Biochemist: The target is an Hpt domain-containing protein from Sphingobacterium: MTKHYNLINPARIQENLMQNSEMIKQFLELYLVQIPVDLQELKKAVQQGNHNDIANKAHHIKPTMEYIGAIPLRVKFQQLESAGKDQIDLAEIRADFLIIEQEIYVLLDEITAYRSCF

The starting minibinder is: SQQKREAIKVKKMLADFLEQNLAERGISLEEARRLIREVEQAAGDTEEELVELFKRIMAILRQ

Co-folded model of the target and the binder:
Amino acid sequence: MTKHYNLINPARIQENLMQNSEMIKQFLELYLVQIPVDLQELKKAVQQGNHNDIANKAHHIKPTMEYIGAIPLRVKFQQLESAGKDQIDLAEIRADFLIIEQEIYVLLDEITAYRSCF
Amino acid sequence: SQQKREAIKVKKMLADFLEQNLAERGISLEEARRLIREVEQAAGDTEEELVELFKRIMAILRQ
């Protein structure tokens, strides 16, 4: 039975990593550690209201979303980066961040489930 | 060639991994830039060579 994922794209992950199971396993394990760290750094920037730091931290996360095939999330991080650069009202940035944070928790669950296949 | 185009994509992805993850490892900016450049300029294009490069990078990042 094919596992269904809403956020990650296993076909894209497999293409990016030459269908090599050991590479895929290590890639997923790396991001299970790194994504929470990156999210926490972005959260701190949002809590502090530092627009430039928000833009920089959102920018930092985009390649991860690209490589796991989470394109809607990459778009949301791009939008958050742009909001930081344009100094958009912090209430809007915080609302956007809360949505992203919830989606990242789902993403981490999906990465965990997909890793168990290796 | 198709093999070369695929190798370029994998090397770029590995360089992005290093860039994203080196700051929290306590590695100096100079060392980080050197490692990223080494990955981007790696000569090997075969699957075996790319897997070995990947393993080296993951070992560095898991220290």
């Amino acid at each position: 039975m094919t596992k269904h994922y809403n956020l990650i794209n296993p076909a894209r992950i497999q293409e990016n990593l030459m269908q090599n199971s050991e590479m895929i396993k290590q890639f997923l394990e790396l991001y299970l550690v790194q994504i929470p760290v990156d999210l926490q750094e972005l959260k701190k920037a949002v809590q502090q209201g530092n627009h430039n730091d928000i833009a920089n931290k959102a920018h930092h996360i985009k390649p991860t979303m690209e490589y796991i095939g989470a394109i809607p999330l990459r778009v949301k991080f791009q939008q958050l980066e742009s909001a930081g650069k344009d100094q958009i009202d912090l209430a809007e940035i915080r609302a956007d961040f809360l949505i992203i944070e919830q989606e990242i928790y789902v993403l981490l669950d999906e990465i965990t489930a997909y890793r168990s296949c290796f | 060639s198709q093999q070369k185009r695929e190798a370029i994509k994998v090397k770029k992805m590995l360089a992005d991994f290093l860039e994203q993850n080196l700051a929290e490892r306590g590695i100096s900016l100079e060392e980080a830039r050197r490692l990223i450049r080494e990955v981007e300029q790696a000569a090997g294009d075969t699957e075996e060579e790319l897997v070995e490069l990947f393993k080296r990078i993951m070992a560095i990042l898991r220290q």

Structural biologist: Every structure and outcome here is a computed prediction, not a measurement.

Biochemist: L50Y+F54L+M58F, in binder helix 3: good idea or bad idea for binding?

Structural biologist: Bad idea; predicted binding drops sharply. In the parent sequence, L50 rests on target M18, F54 on target M23, Q26 and F27, and M58 on target Q26 and L30. The new design has no reliable placement, so contacts cannot identify the culprit.

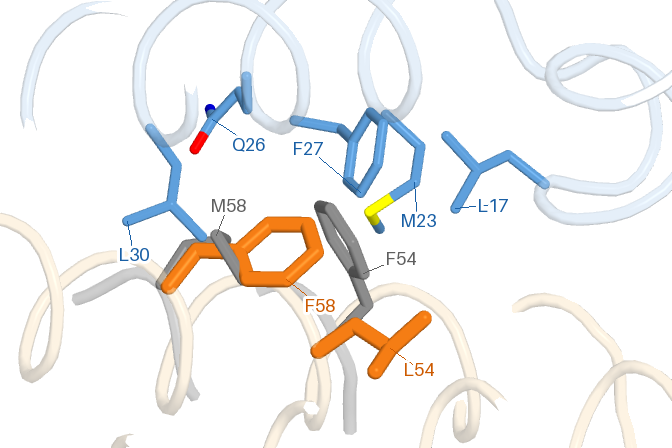
M58F and F54L near target L17, M23, Q26, F27 and L30, with old side chains gray, new ones orange and target residues blue. Only one of the repeated predictions is pictured each time, with dashes for its possible hydrogen bonds; a bond that most other predictions lack is treated as absent in the text.

Biochemist: Summarise the binding consequence of L50A+L61F+R62K, on the same helix.

Structural biologist: Reduced binding is predicted. A50 still reaches target M18, but F61 loses leucine's contact with target L30, and K62 gives up arginine's salt bridge to target E29. Either loss could matter, despite some new contacts along helix 1.

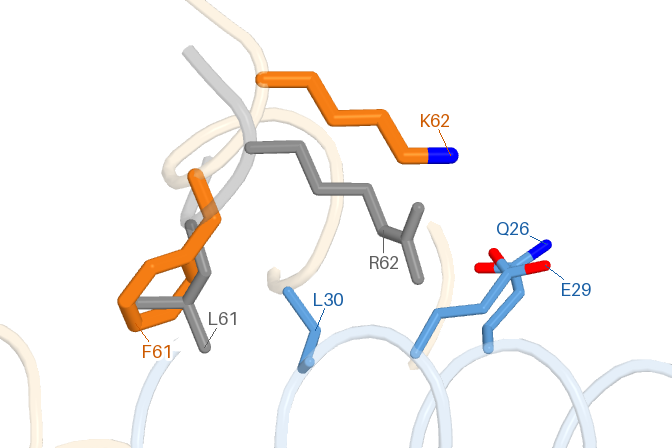
R62K and L61F with target Q26, E29 and L30.

Biochemist: Is E24S, in helix 1, an upgrade or a downgrade?

Structural biologist: Neither; a sideways move in the prediction. The glutamate only grazes target Q34 and V37, and serine only grazes Q34, so little is at stake. The parent sequence stays.

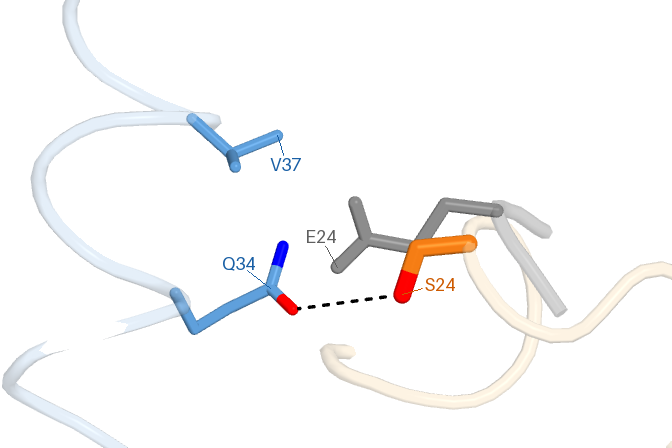
E24S with target Q34 and V37.

Biochemist: Is M13V+D16S+Q20H, also in helix 1, a good idea or a bad one?

Structural biologist: Neither, really. Modelled binding holds steady. The shorter V13 keeps target N16 and Y67 but loses L17. S16 preserves the hydrogen bond to target Y67, and H20 still bonds to target T64 and the H60 backbone, though not Y31. The replacements seem to do much the same jobs.

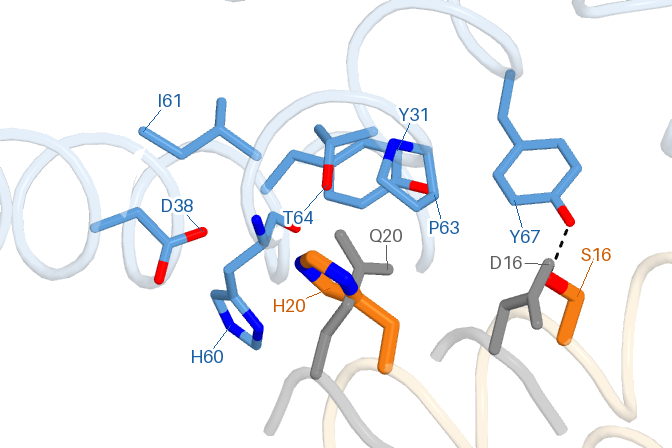
Q20H and D16S with target Y31, D38, H60, I61, P63, T64 and Y67.

Biochemist: What is the binding consequence of F54L alone?

Structural biologist: Essentially unaltered, as computed, so it isn't kept. Leucine covers target M23, Q26 and F27 as phenylalanine does, suggesting that this largely nonpolar patch needs no aromatic partner.

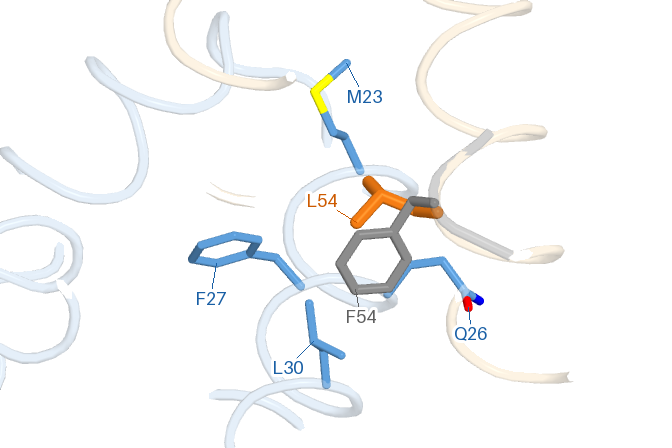
F54L with target M23, Q26, F27 and L30, the old binder overlaid on the new pose.

Biochemist: Upgrade or downgrade for I27V, in a binder loop?

Structural biologist: Neither; predicted affinity is about level. The side chain loses a carbon, but neither version makes lasting contact with the target.

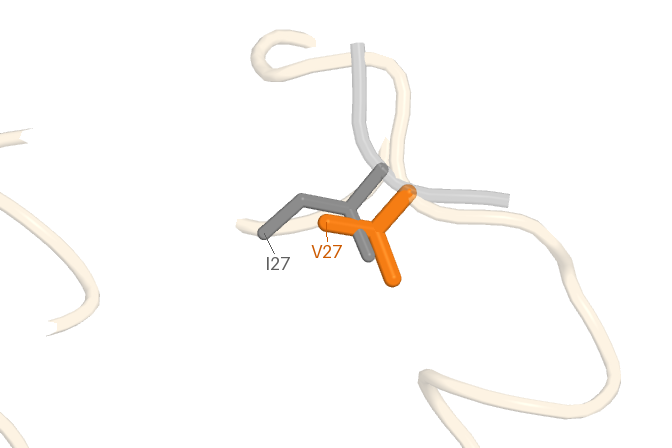
I27V, with no target residue close enough to draw.

Biochemist: M13F+F17R+R62K, across helices 1 and 3: good idea or bad?

Structural biologist: Neither; expected binding hardly moves. F13 trades target N16 and L17 for F27 and keeps Y67. R17 gives up phenylalanine's packing against target F27, L30 and Y31, but hydrogen-bonds to Y31 and leans on Y67. K62 exchanges the salt bridge to target E29 for a bond to Q26 and contact with L30. Gains and losses may cancel.

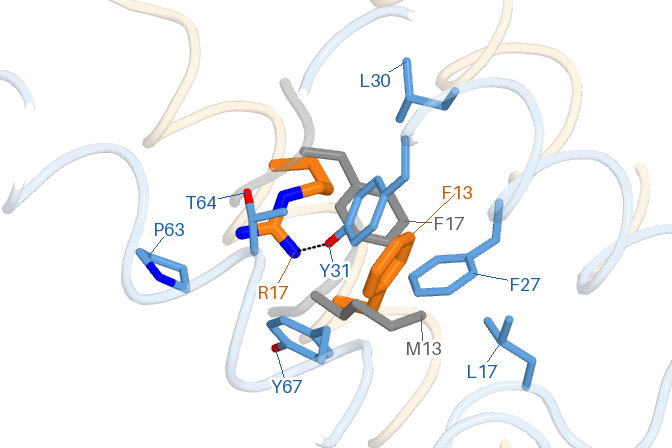
F17R and M13F with target L17, F27, L30, Y31, P63, T64 and Y67.

Biochemist: Summarise the effect of E19D, in helix 1.

Structural biologist: Unaltered binding, by the prediction. E19 merely brushes target H60, so the shorter aspartate probably forfeits little by falling out of reach.

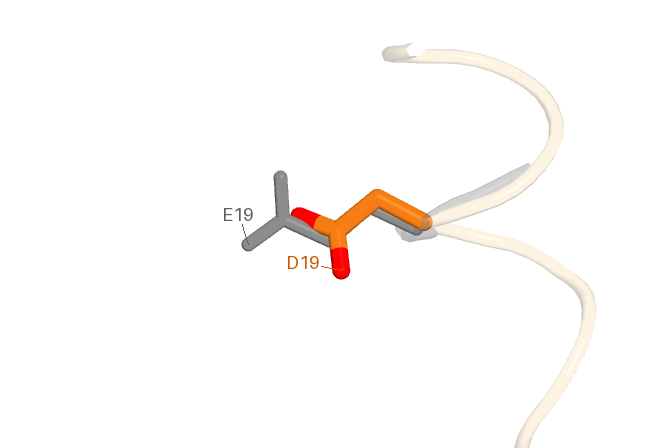
E19D, with no target residue within drawing range.

Biochemist: Is N21S+E24S+M58E an upgrade or a downgrade?

Structural biologist: A large predicted upgrade, and the new parent sequence. On helix 1, S21 keeps the contact with target Q34, while S24 gains a hydrogen bond to target D38, an acid better suited to a hydroxyl than to glutamate. On helix 3, E58 still touches target L30 but sits near the like-charged E29. Since E24S alone changes little, the gain apparently depends on one or both of the other mutations.

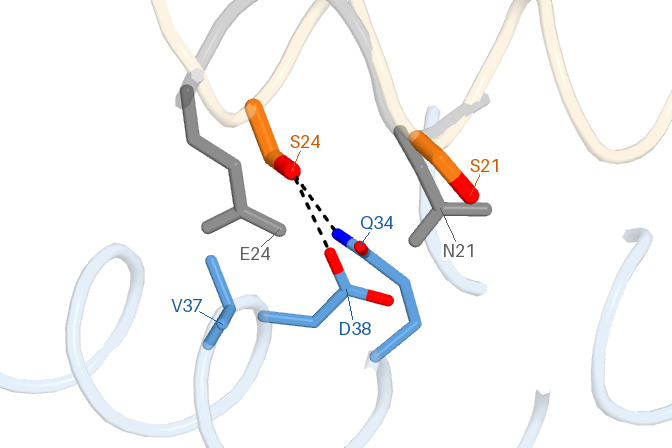
E24S and N21S with target Q34, V37 and D38, the old binder overlaid on the new pose.

Biochemist: K12R, in helix 1: good idea or bad idea?

Structural biologist: Neither, really. Computed binding stays put. The positive charge is conserved, and neither side chain engages the target consistently.

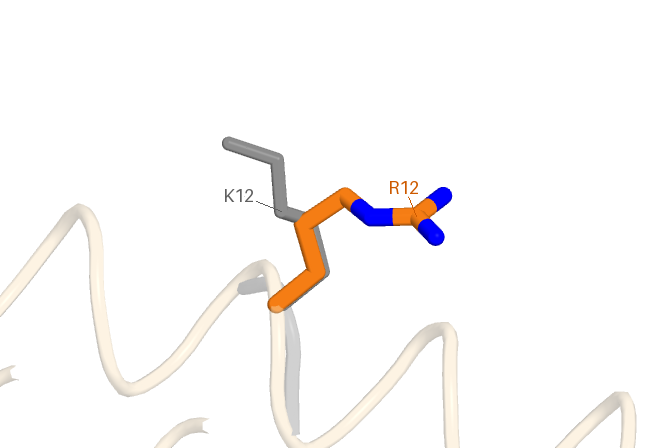
K12R, with no target residue near enough to show.

Biochemist: What does M13E, next door, do to binding?

Structural biologist: It greatly reduces predicted binding. M13 nestles among target N16, L17, F27 and Y67, whereas the mutant has no dependable docked position. My inference is that this mostly greasy site resists a charge, which fits the tolerance of valine and phenylalanine in earlier combinations.

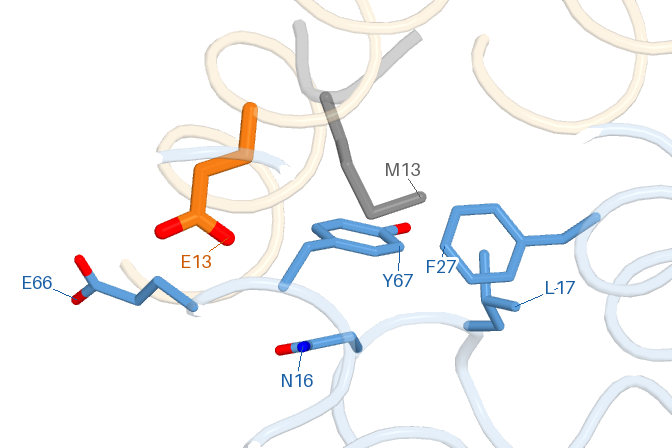
M13E with target N16, L17, F27, E66 and Y67.

Biochemist: Is L14K+F17L+R62M an upgrade or a downgrade?

Structural biologist: A steep downgrade, as modelled. In the parent sequence, L14 skims target L30, F17 lies against target L30, Y31, Q34 and T64, and R62 pairs with target E29 and touches V33. The new complex is too uncertain to read. A charge near the nonpolar patch, the missing ring or the removed salt bridge could each contribute.

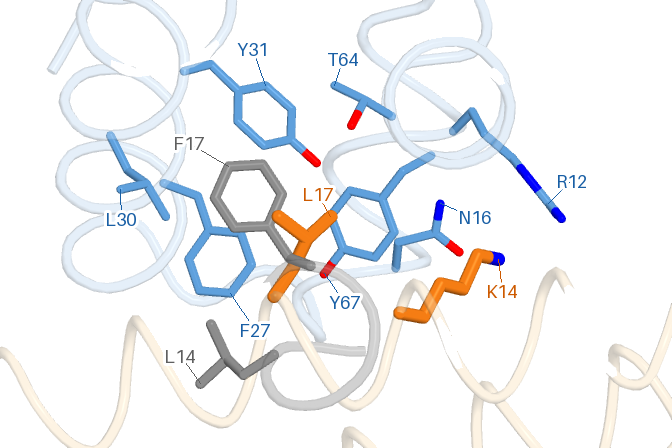
F17L and L14K with target R12, N16, F27, L30, Y31, T64 and Y67.

Biochemist: And E47D, in helix 3: good idea or bad?

Structural biologist: Bad idea; predicted affinity falls a long way. E47 lies along target M18, N20 and M23 and hydrogen-bonds to N20, while aspartate holds none of these contacts. The charge is identical, so reach is probably what matters.

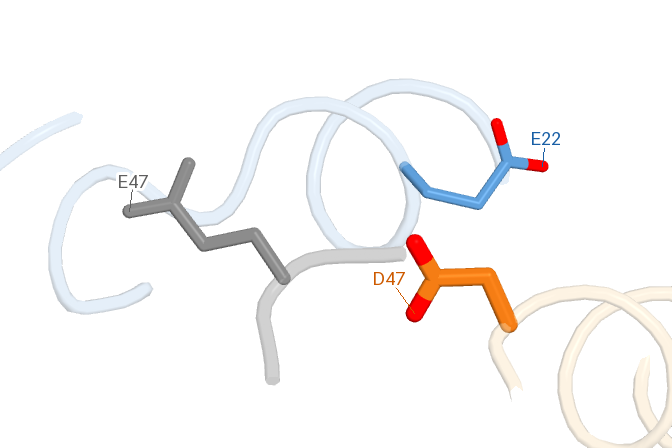
E47D with target E22, the old binder overlaid on the new pose.

Biochemist: Summarise the consequence of F54L in the current parent sequence.

Structural biologist: Enhanced binding is predicted, and the mutation is carried forward. Leucine keeps target M23, Q26, F27 and L30 and loses L17, while binder L14 now meets target F27. The smaller side chain may let the helices settle around that ring. The same mutation is neutral in the starting sequence, so its value depends on the background.

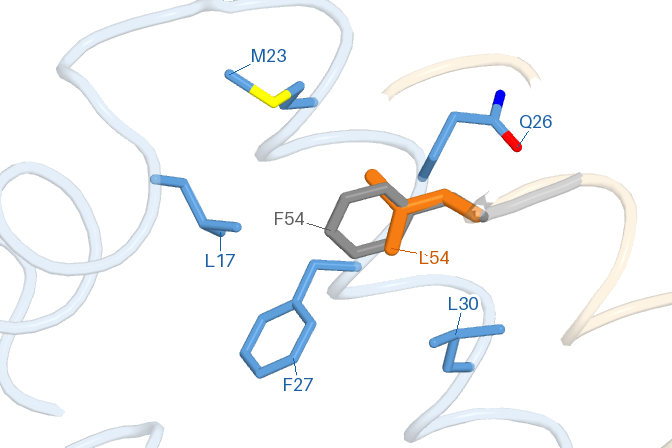
F54L with target L17, M23, Q26, F27 and L30.

Biochemist: Upgrade or downgrade for S21L, in helix 1?

Structural biologist: A large downgrade in computed binding. Leucine still touches target Q34, but the backbone hydrogen bond to it disappears. Binder Q20 also loses its bond to target H60, and L54 its contact with target L30, although K55 gains a salt bridge to target E22. A bulky nonpolar group at this polar spot may unseat the binder.

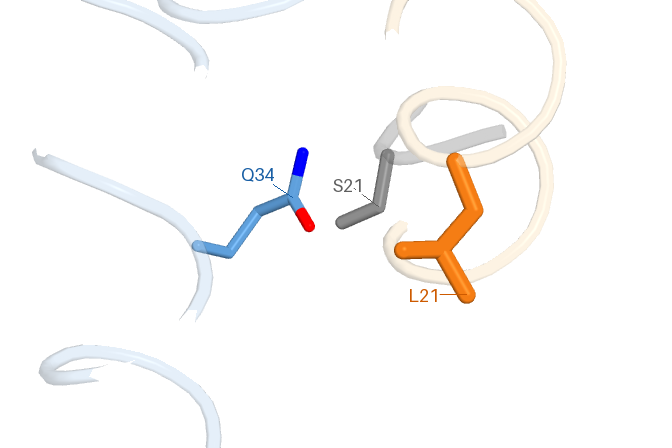
S21L with target Q34.

Biochemist: A23N+S24N+E58F: good idea or bad idea?

Structural biologist: Bad idea; expected binding drops heavily. N23 loses alanine's contact with target H60. Yet N24 keeps the bond to target D38, adds one to K57 and touches E41, and F58 spreads over target E29, L30 and V33. The larger side chains may disturb their neighbours: Q20 leaves target P63, R25 leaves target V37, and S21 loses its backbone bond to target Q34. No single mutation can be blamed.

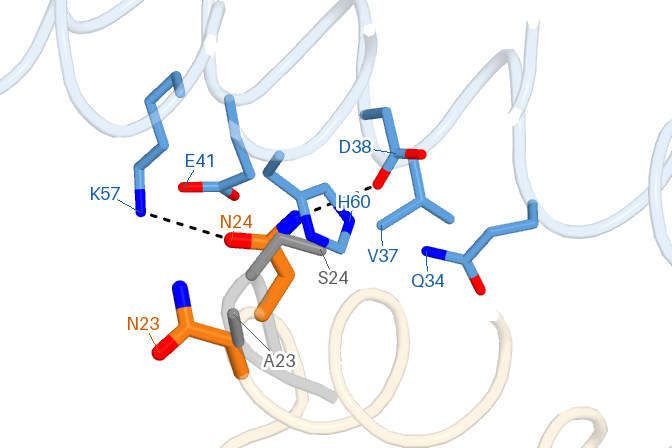
S24N and A23N with target Q34, V37, D38, E41, K57 and H60.

Biochemist: Summarise the binding consequence of R56K, in helix 3.

Structural biologist: No real change is predicted. One positive side chain replaces another, and neither has a stable partner on the target.

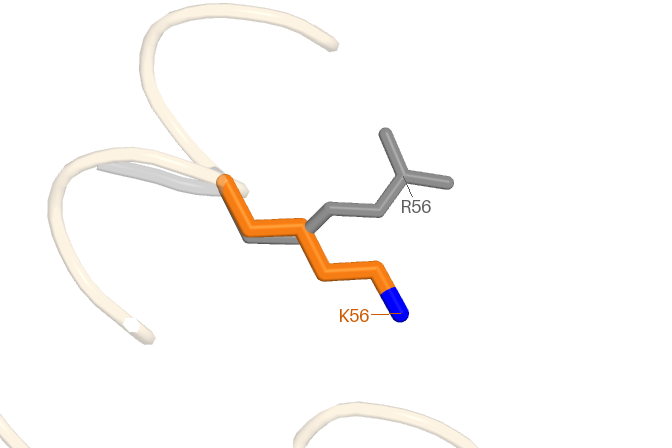
R56K, with no target residue close enough to appear.

Biochemist: Is I27V+E40I+E58G an upgrade or a downgrade?

Structural biologist: An upgrade in modelled binding, and all three are kept. Binder positions 27, in the loop, and 40, in helix 2, have no persistent target contact before or after. G58 scarcely reaches target L30 but removes the negative charge beside target E29, while S24 loses a bond to target Q34. Relief of repulsion is plausible, though the mutation isn't isolated and E40I could act indirectly.

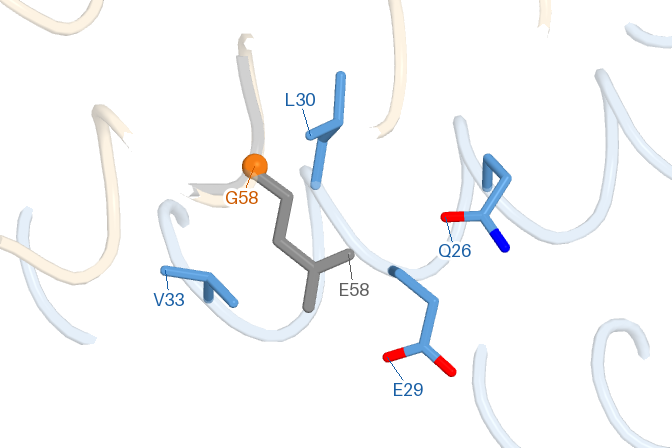
E58G with target Q26, E29, L30 and V33.

Biochemist: Which design comes out best overall?

Structural biologist: That one, with a confidently modelled interface and far better predicted binding than the start. It carries N21S+E24S+I27V+E40I+F54L+M58G: SQQKREAIKVKKMLADFLEQSLASRGVSLEEARRLIREVIQAAGDTEEELVELLKRIGAILRQ

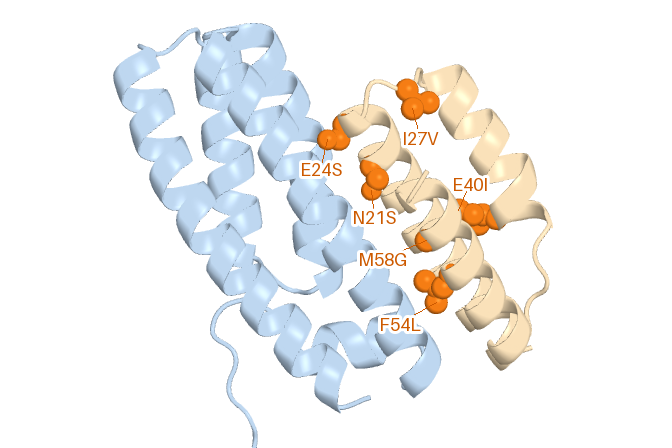
The whole final complex, with the target pale blue, the binder pale orange and side chains that differ from the start as orange spheres.

Biochemist: So what does this target want from a binder?

Structural biologist: The predictions favor nonpolar cover for target L17, M18, M23, F27, L30 and Y67, supplied by V10, M13, L14 and F17 on helix 1 and L50, V51, L54 and I57 on helix 3. Position 13 does best staying hydrophobic, and leucine at 54 matches or beats phenylalanine.

Around that patch, they favor hydrogen bonds from side chains of suitable length: D16 to target Y67, Q20 to target H60, S24 to target D38, R25 to target Q34 and E47 to target N20. Small residues at binder positions 21, 23 and 24 appear to suit the surface around target Q34, D38 and H60.

The clearest things to avoid are glutamate at 13, leucine at 21 and shortening E47. Evidence from combined mutations is weaker, but it cautions against phenylalanine at 58, where the best design has a glycine that brings neither bulk nor negative charge near target E29.